# Nanobody variants against an Acaryochloris NUDIX protein

The target was a NUDIX domain-containing protein from Acaryochloris. Its binding site spanned a strand, the loop leading into it and nearby helices.

Target sequence: MFSPKKSNPSDQSSEVPHYHEPDRTYQMGLDARLPTEVFSQALDHLVITCVDLVFSHQQQVLLAKRRTYPQKSWWVIGGRMIAGESPLQSAQRKAREEAGLAIATGRFHFMGVYSTCFAHRQQSPQDRGLHSLNLTYVVTLTAPEKQQLCLDPHEYQKWQWYSNREATLQLNASQVMDQLLLSLLDRVNSMQNTSGKIN

Starting nanobody: QVQLQESGGGLVQPGGSLRLSCAASGFTFDTLRESWVRQAPGEGREWVSTIFWSDGPTYYADSVEGRFTIARDNVKNTLYLLMDSLKSDDTAVYYCARGVRKGRNSGEIYWGQGTQVTVSS

Folding the sequences together gives this model.
């Protein structure tokens, strides 16, 4: 985290507005990660809020092979929000941490929210899974950014850029999680076609 | 065939120092980033540090910032982790990882075999 540990200002103009109660400073988490056992217990009882990032370039989108649960398969980039961050701040942080990209917050375009109950999670006991609510943002990368992109080895094994046709061949449309991913990719394609008509 | 081989681990007392090396061979792909990741007994893997190939920015986990330094020697094709002020919590197997571009539209991450670091009095 490169930002100072001060209260975050409200961001009411974003597509997912962020508010701070006046007259008090919300204390952002000062500690590192929760101990493993405590986090496992939190996953048993809470819906975890995440930000997902869909990177696009020239009608292709980035998919990555995840090393860890949940969704230990091809998926988009993303991770948990940190308490006190706005969704855009979380998106920007995940782009830097996960993909090595410094992207200004104005380049993230909100696509939507989805809710997923994963059957497996990385934390023991893995069979309990987890429930996440995912705020999804789309970013169109420049050619240099696409060439610079390199995923975090902790979370990912490899990555590939896919057209919608290529993604359909890579993914199994009979599997519900792959259906969700294909649906997200269709929505991204629709957003890009609408954006291209603005000029 | 591509290989990453760590070395330089060992037994050290708290407060001591070690330098880990990761020698790379057989790589013909463009390197994008190099990282150190550690795994303590009974724990998952924990990211430690990253250096990016282009302009060389470095990043560290909060638990090691100020104590560890990541560096790269391009002539020797070797990645280093300089570890100072070692604590018992730093005991782990340390792995290096290299992310490479494998063509216009794909990339992959390669791992070394690991080197044991043990910090105990």
């Amino acid at each position: 985290m490169f930002s100072p540990k001060k209260s975050n200002p409200s961001d009411q103009s974003s597509e997912v507005p962020h508010y701070h109660e006046p007259d008090r400073t919300y204390q952002m988490g000062l500690d590192a990660r929760l101990p493993t056992e405590v986090f496992s217990q939190a996953l048993d009882h809470l819906v975890i809020t995440c930000v997902d990032l869909v990177f696009s370039h020239q009608q292709q989108v980035l998919l990555a092979k995840r090393r860890t649960y949940p969704q230990k398969s091809w998926w988009v980039i993303g991770g948990r929000m940190i308490a006190g961050e706005s969704p855009l701040q979380s998106a920007q942080r995940k782009a830097r941490e996960e993909a090595g990209l410094a992207i200004a917050t104005g380049r993230f375009h909100f696509m939507g929210v989805y809710s997923t109950c994963f059957a497996h999670r990385q934390q023991s006991p893995q069979d309990r899974g987890l429930h996440s609510l995912n705020l999804t943002y789309v970013v169109t990368l420049t050619a240099p950014e696409k060439q610079q992109l390199c995923l975090d080895p902790h979370e990912y094994q490899k990555w590939q850029w896919y057209s919608n046709r290529e993604a359909t061949l890579q993914l199994n449309a009979s599997q519900v999680m792959d259906q969700l991913l294909l649906s997200l990719l269709d929505r991204v394609n629709s957003m890009q076609n609408t954006s291209g008509k603005i000029n | 065939q591509v290989q990453l081989q760590e070395s330089g681990g060992g037994l050290v007392q708290p407060g001591g120092s070690l330098r880990l090396s990761c020698a790379a061979s057989g790589f013909t792909f463009d390197t994008l980033r190099e990282s150190w990741v550690r795994q303590a007994p009974g724990e998952g893997r924990e990211w430690v540090s990253t250096i990016f190939w282009s302009d060389g920015p470095t990043y560290y986990a909060d638990s090691v910032e100020g104590r560890f330094t990541i560096a790269r020697d391009n002539v020797k094709n070797t990645l280093y982790l300089l570890m100072d002020s070692l604590k018992s919590d730093d005991t782990a197997v340390y792995y290096c990882a290299r992310g490479v571009r494998k063509g216009r539209n794909s990339g992959e991450i390669y791992w070394g075999q690991g080197t044991q670091v043990t910090v105990s009095s």

All structures and changes in binding came from computation, not experiment. Each round mutated the parent sequence, meaning the best design up to that point. Residues were numbered sequentially along each chain, without an antibody numbering scheme.

## Round 1: I109L

I109L altered CDR3, where Ile109 touched target Pro153 and Trp159 and paired its backbone with Gln157. In the prediction, the mutation appeared to impair binding, and it was dropped. No reliable pose emerged, but leucine lacks the β-branching that may have supported the backbone pairing.

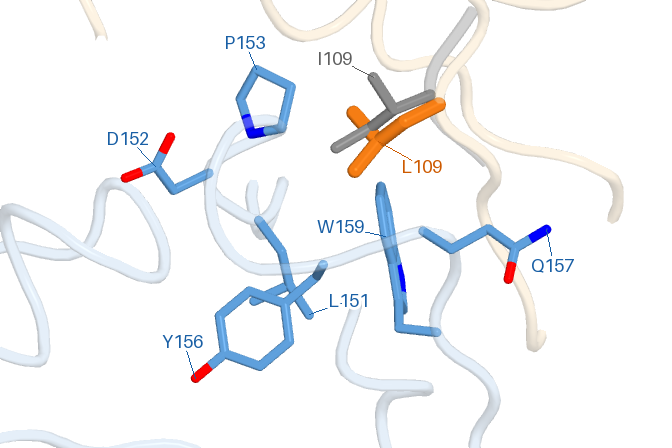
I109L near target Pro153, Gln157 and Trp159, with the old side chain gray, the new one orange and target residues blue. Only one of the repeated predictions is pictured each time, with dashes for its possible hydrogen bonds; the text follows the consensus of the predictions, so the two can differ.

## Round 2: L32F

Leu32 in CDR1 lay against target Cys150 and Trp159. With L32F in place, predicted binding was far weaker than for the parent sequence. The variant could not be placed with confidence; an aromatic ring was perhaps too bulky here.

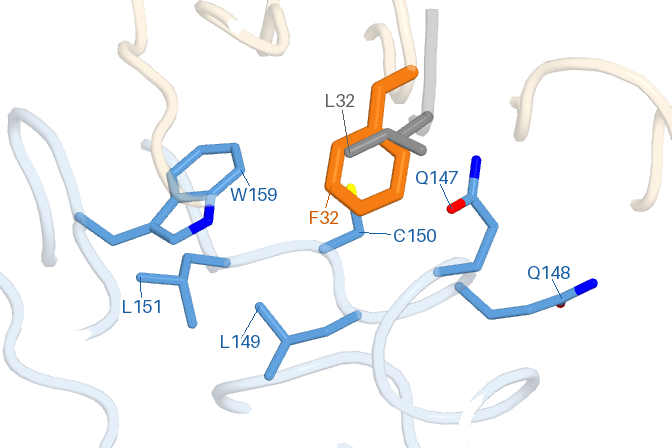
L32F beside target Cys150 and Trp159.

## Round 3: N105I

Asn105 in CDR3 hydrogen-bonded to target Lys146 and met Trp161 through both packing and backbone pairing. Modelled binding with N105I worsened sharply. The pose was uncertain, but isoleucine's side chain cannot form hydrogen bonds, a plausible cause.

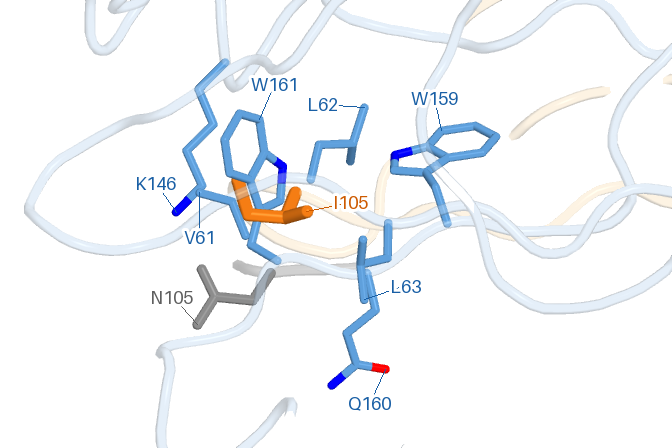
N105I overlaid on the parent's pose, near target Lys146 and Trp161.

## Round 4: R33L

Arg33 in CDR1 touched target Cys150 and hydrogen-bonded to its backbone. The model said R33L left the interface about as strong, so the parent sequence stayed. Leucine contacted target Cys150 and Pro153, and this nonpolar packing may have offset the lost bond.

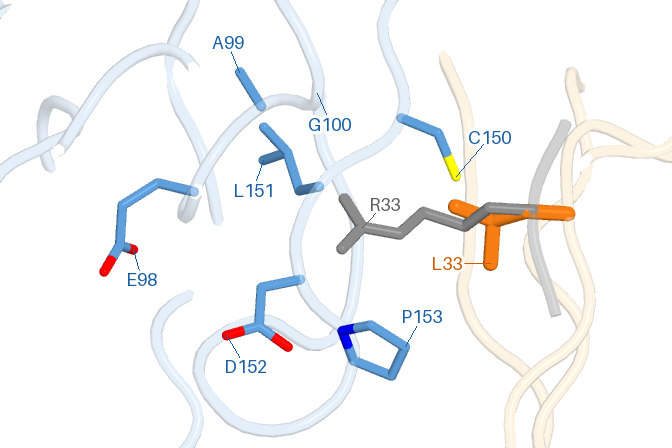
R33L beside target Cys150 and Pro153.

## Round 5: I109T

I109T introduced a hydroxyl where binder Ile109 met target Pro153, Gln157 and Trp159. The takeaway was that predicted binding improved, and the variant became the parent sequence.

Threonine kept the Pro153 contact and Gln157 pairing, while adding hydrogen bonds to target Arg67 and the backbones of Tyr156 and Gln157. Binder Trp111 gained a hydrogen bond to the target's Pro153 backbone and contact with His154, and binder Arg45 no longer sat near the like charge of target Arg67. A small, branched, polar side chain probably satisfied groups that isoleucine could not.

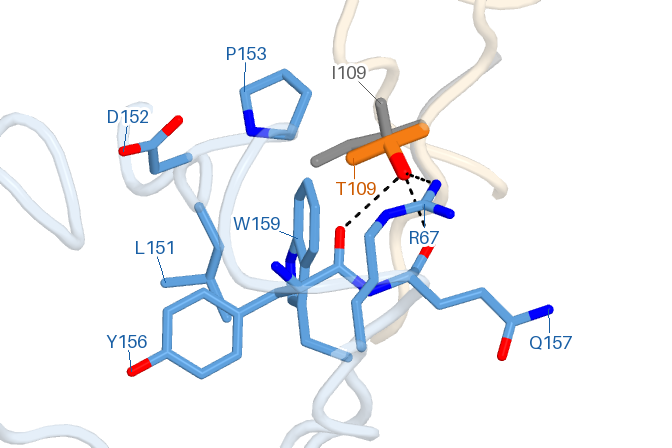
I109T among target Arg67, Pro153, Tyr156 and Gln157.

## Round 6: G107K

G107K added a long, charged side chain to CDR3 Gly107, whose backbone paired with target Trp159. It appeared to impair modelled binding severely. No dependable pose was found, and there may have been no room for a side chain against the target strand.

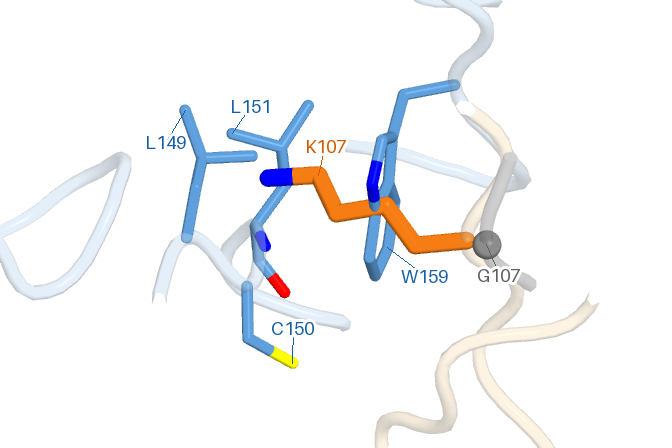
G107K overlaid on the parent's pose, near target Leu149 and Trp159.

## Round 7: N105I

N105I was repeated on the Thr109 parent, again replacing the asparagine bonded to target Lys146 and Trp161. With it in place, computed binding was much weaker than for the parent sequence. The pose was again unresolved, consistent with a need for asparagine's polar amide in either background.

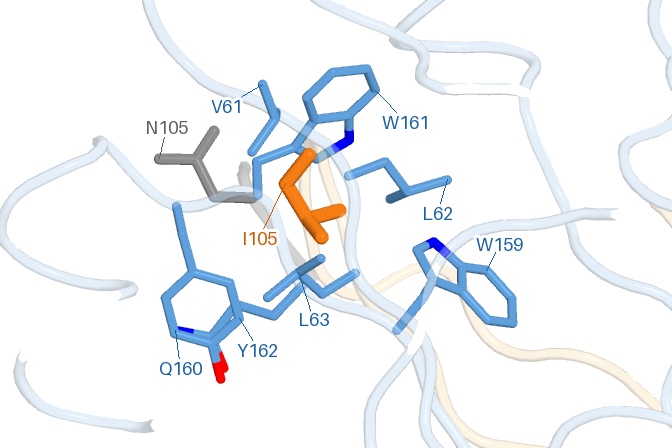
N105I overlaid on the parent's pose, near target Gln160 and Trp161.

## Round 8: L32W

In this parent, binder Leu32 touched target Cys150. Predicted binding with L32W worsened greatly. Tryptophan still reached Cys150, but binder Tyr59 lost its packing against target Arg96, and binder Trp111 lost its packing and hydrogen bond with target Pro153. The large ring probably disturbed how the nanobody sat.

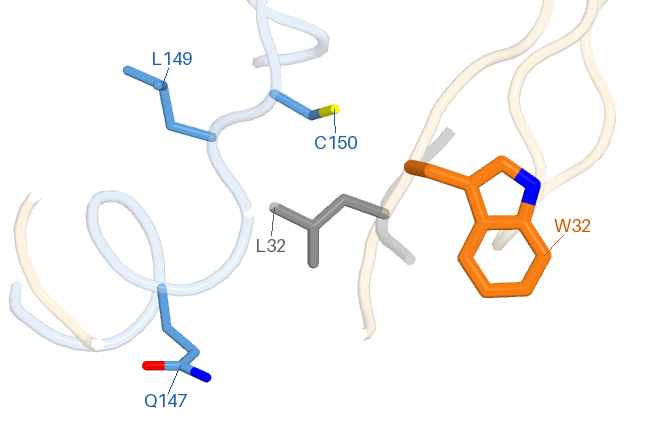
L32W beside target Gln147, Leu149 and Cys150.

## Round 9: R104P

Arg104 in CDR3 only grazed target Lys146. The model said R104P strengthened the interface, and the mutation was carried forward. Proline made marginal contact with target Lys146 and Gln147. Binder Arg101 gained a hydrogen bond to Gln147, while binder Ser106 lost contact with target Gln160. Proline may have stiffened the loop in a favorable shape.

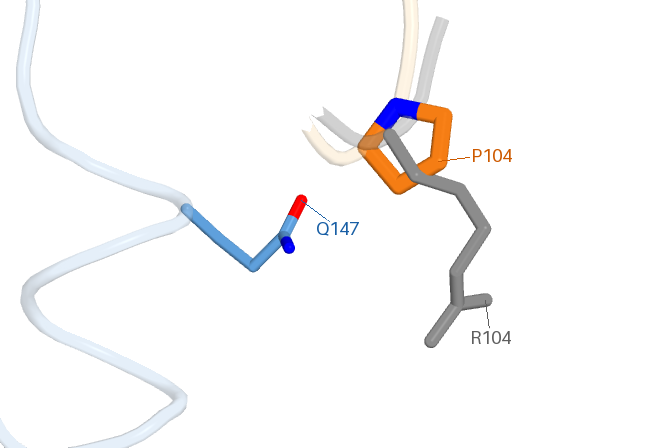
R104P near target Gln147.

## Round 10: E108M

Glu108 in CDR3 rested against target Lys158. The takeaway for E108M was that computed binding deteriorated badly. Methionine still touched Lys158, but the nanobody shifted, losing hydrogen bonds from its Arg33 to the target's Glu98 backbone and from its Arg101 to target Gln147. A negative charge near the lysine may have helped align the loop, although no salt bridge was modelled.

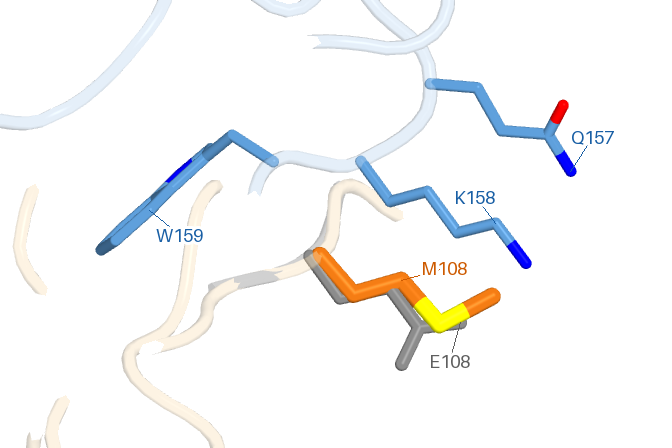
E108M beside target Lys158.

## Round 11: E108I and T109F

E108I replaced the binder's glutamate beside target Lys158, and T109F replaced its threonine bonded to target Arg67, Tyr156 and Gln157. Together they appeared to impair predicted binding heavily.

Ile108 kept the Lys158 contact. Phe109 touched target Cys150 through Pro153 and Trp159, but made none of threonine's hydrogen bonds. Binder Leu32, Arg33 and Ser35 gained contacts, while Arg101 and Trp111 lost hydrogen bonds. Extra packing apparently could not replace polar interactions, though neither mutation could be blamed alone.

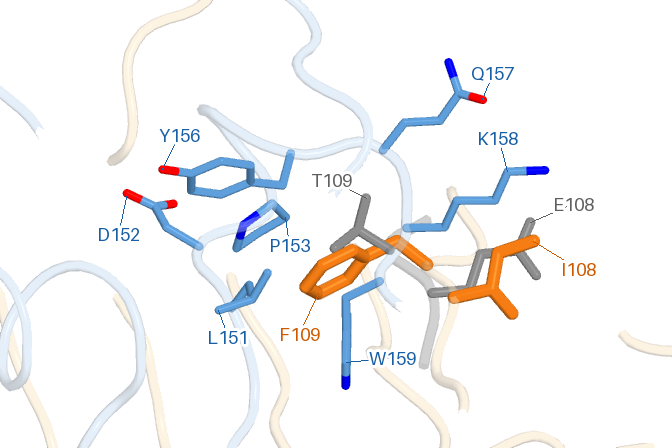
E108I and T109F near target Pro153, Lys158 and Trp159.

## Round 12: D30T and P57A

Neither Asp30 in CDR1 nor Pro57 in CDR2 touched the target consistently. With D30T and P57A in place, predicted binding was stronger than for the parent sequence, and both were kept. Thr30 still had no stable contact and Ala57 merely brushed target Arg96, so the contacts did not explain the gain or show which mutation mattered.

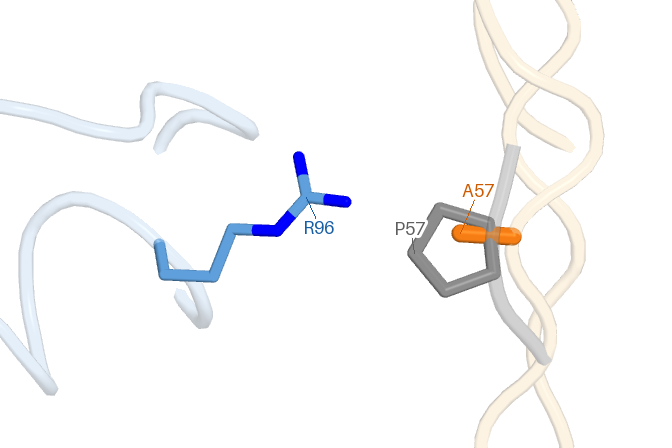
P57A near target Arg96.

## Round 13: G107F

G107F placed a ring on the binder glycine that paired with target Trp159. Modelled binding worsened steeply. The variant had no trustworthy pose, and as with lysine, crowding was a likely cause.

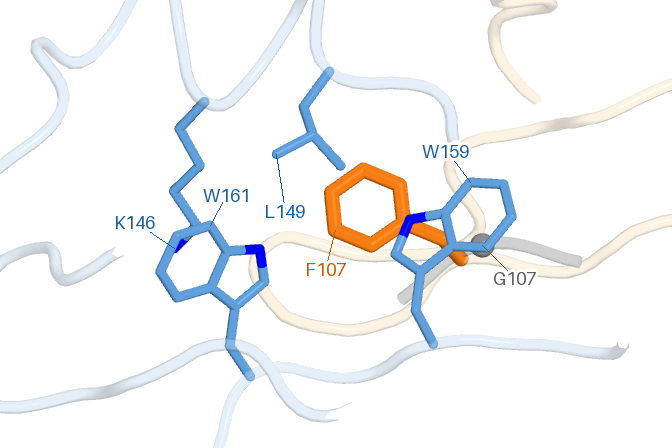
G107F among target Leu149, Trp159 and Trp161.

## Round 14: T109L

Binder Thr109 hydrogen-bonded to target Arg67, Tyr156 and Gln157. The model said T109L greatly weakened the interface. Leucine touched target Leu151, Pro153, Gln157 and Trp159 and kept the backbone pairing, but lost the other hydrogen bonds, probably the main cost. Binder Leu32 regained target Trp159, while binder Val37 and Tyr59 lost packing against target His154 and Arg96, respectively.

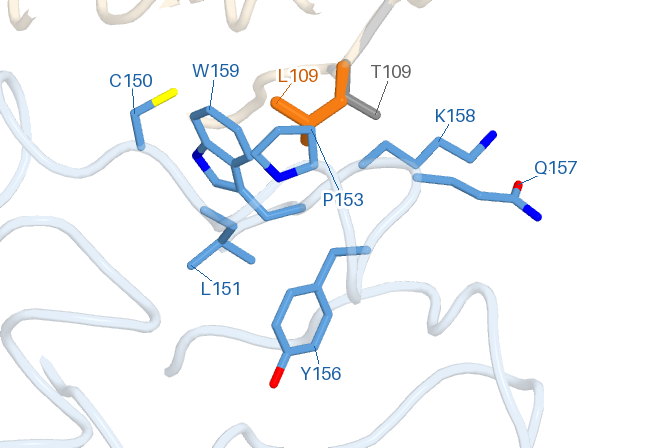
T109L among target Leu151, Pro153, Gln157 and Trp159.

## Round 15: R101K and G107A

In CDR3, Arg101 touched target Gln147 and hydrogen-bonded to its backbone, while Gly107 paired with target Trp159. For R101K with G107A, the takeaway was a large deterioration in predicted binding. No pose was convincing. Even a methyl group may have crowded position 107, but the shorter lysine could also have contributed.

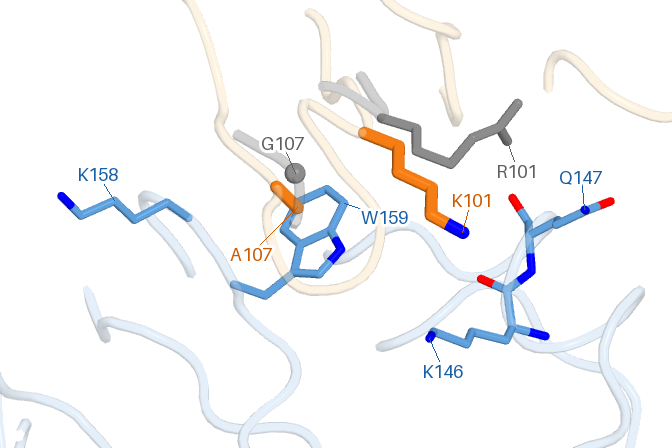
R101K and G107A overlaid on the parent's pose, near target Gln147 and Trp159.

## Round 16: T109S

T109S removed the methyl group from binder Thr109, which contacted target Arg67, Pro153, Tyr156 and Gln157. It appeared to impair computed binding. Serine kept most contacts, and binder Ser106 regained target Gln160, but the Arg67 bond and the side-chain bond to Gln157's backbone disappeared. Threonine's branch probably helped orient its hydroxyl.

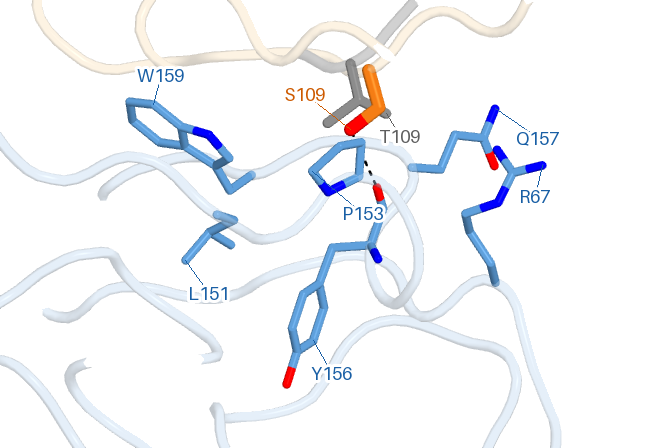
T109S near target Arg67, Tyr156 and Gln157.

## The best design and what the target favored

The best design combined D30T, P57A, R104P and I109T. It was predicted to bind far better than the starting nanobody, with a confidently modelled interface.

Final nanobody: QVQLQESGGGLVQPGGSLRLSCAASGFTFTTLRESWVRQAPGEGREWVSTIFWSDGATYYADSVEGRFTIARDNVKNTLYLLMDSLKSDDTAVYYCARGVRKGPNSGETYWGQGTQVTVSS

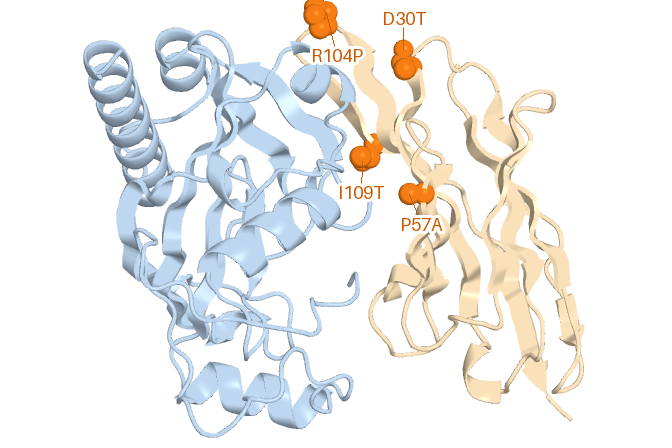
The final complex, with the target pale blue, the binder pale orange and side chains that differ from the start as orange spheres.

The predictions favored a CDR3 running along the target strand, with binder Asn105, Gly107 and Thr109 pairing with the backbones of target Trp161, Trp159 and Gln157. They preferred a polar amide at 105, no side chain at 107, glutamate at 108 and a small, branched hydroxyl residue at 109. Proline at 104 helped, as did Thr30 and Ala57 as a pair, despite little direct contact.

In CDR1, a medium aliphatic residue at 32 suited target Cys150, while position 33 accepted arginine or leucine. Binder Arg101 held target Gln147, binder Trp111 covered target Arg67, Pro153 and His154, and binder Phe52, Asp55 and Tyr59 gathered around target Arg96, though none of these was varied alone. The predictions argued against aromatic rings at 32, added bulk at 107 and hydrophobic replacements at 105, 108 or 109, even where those added packing.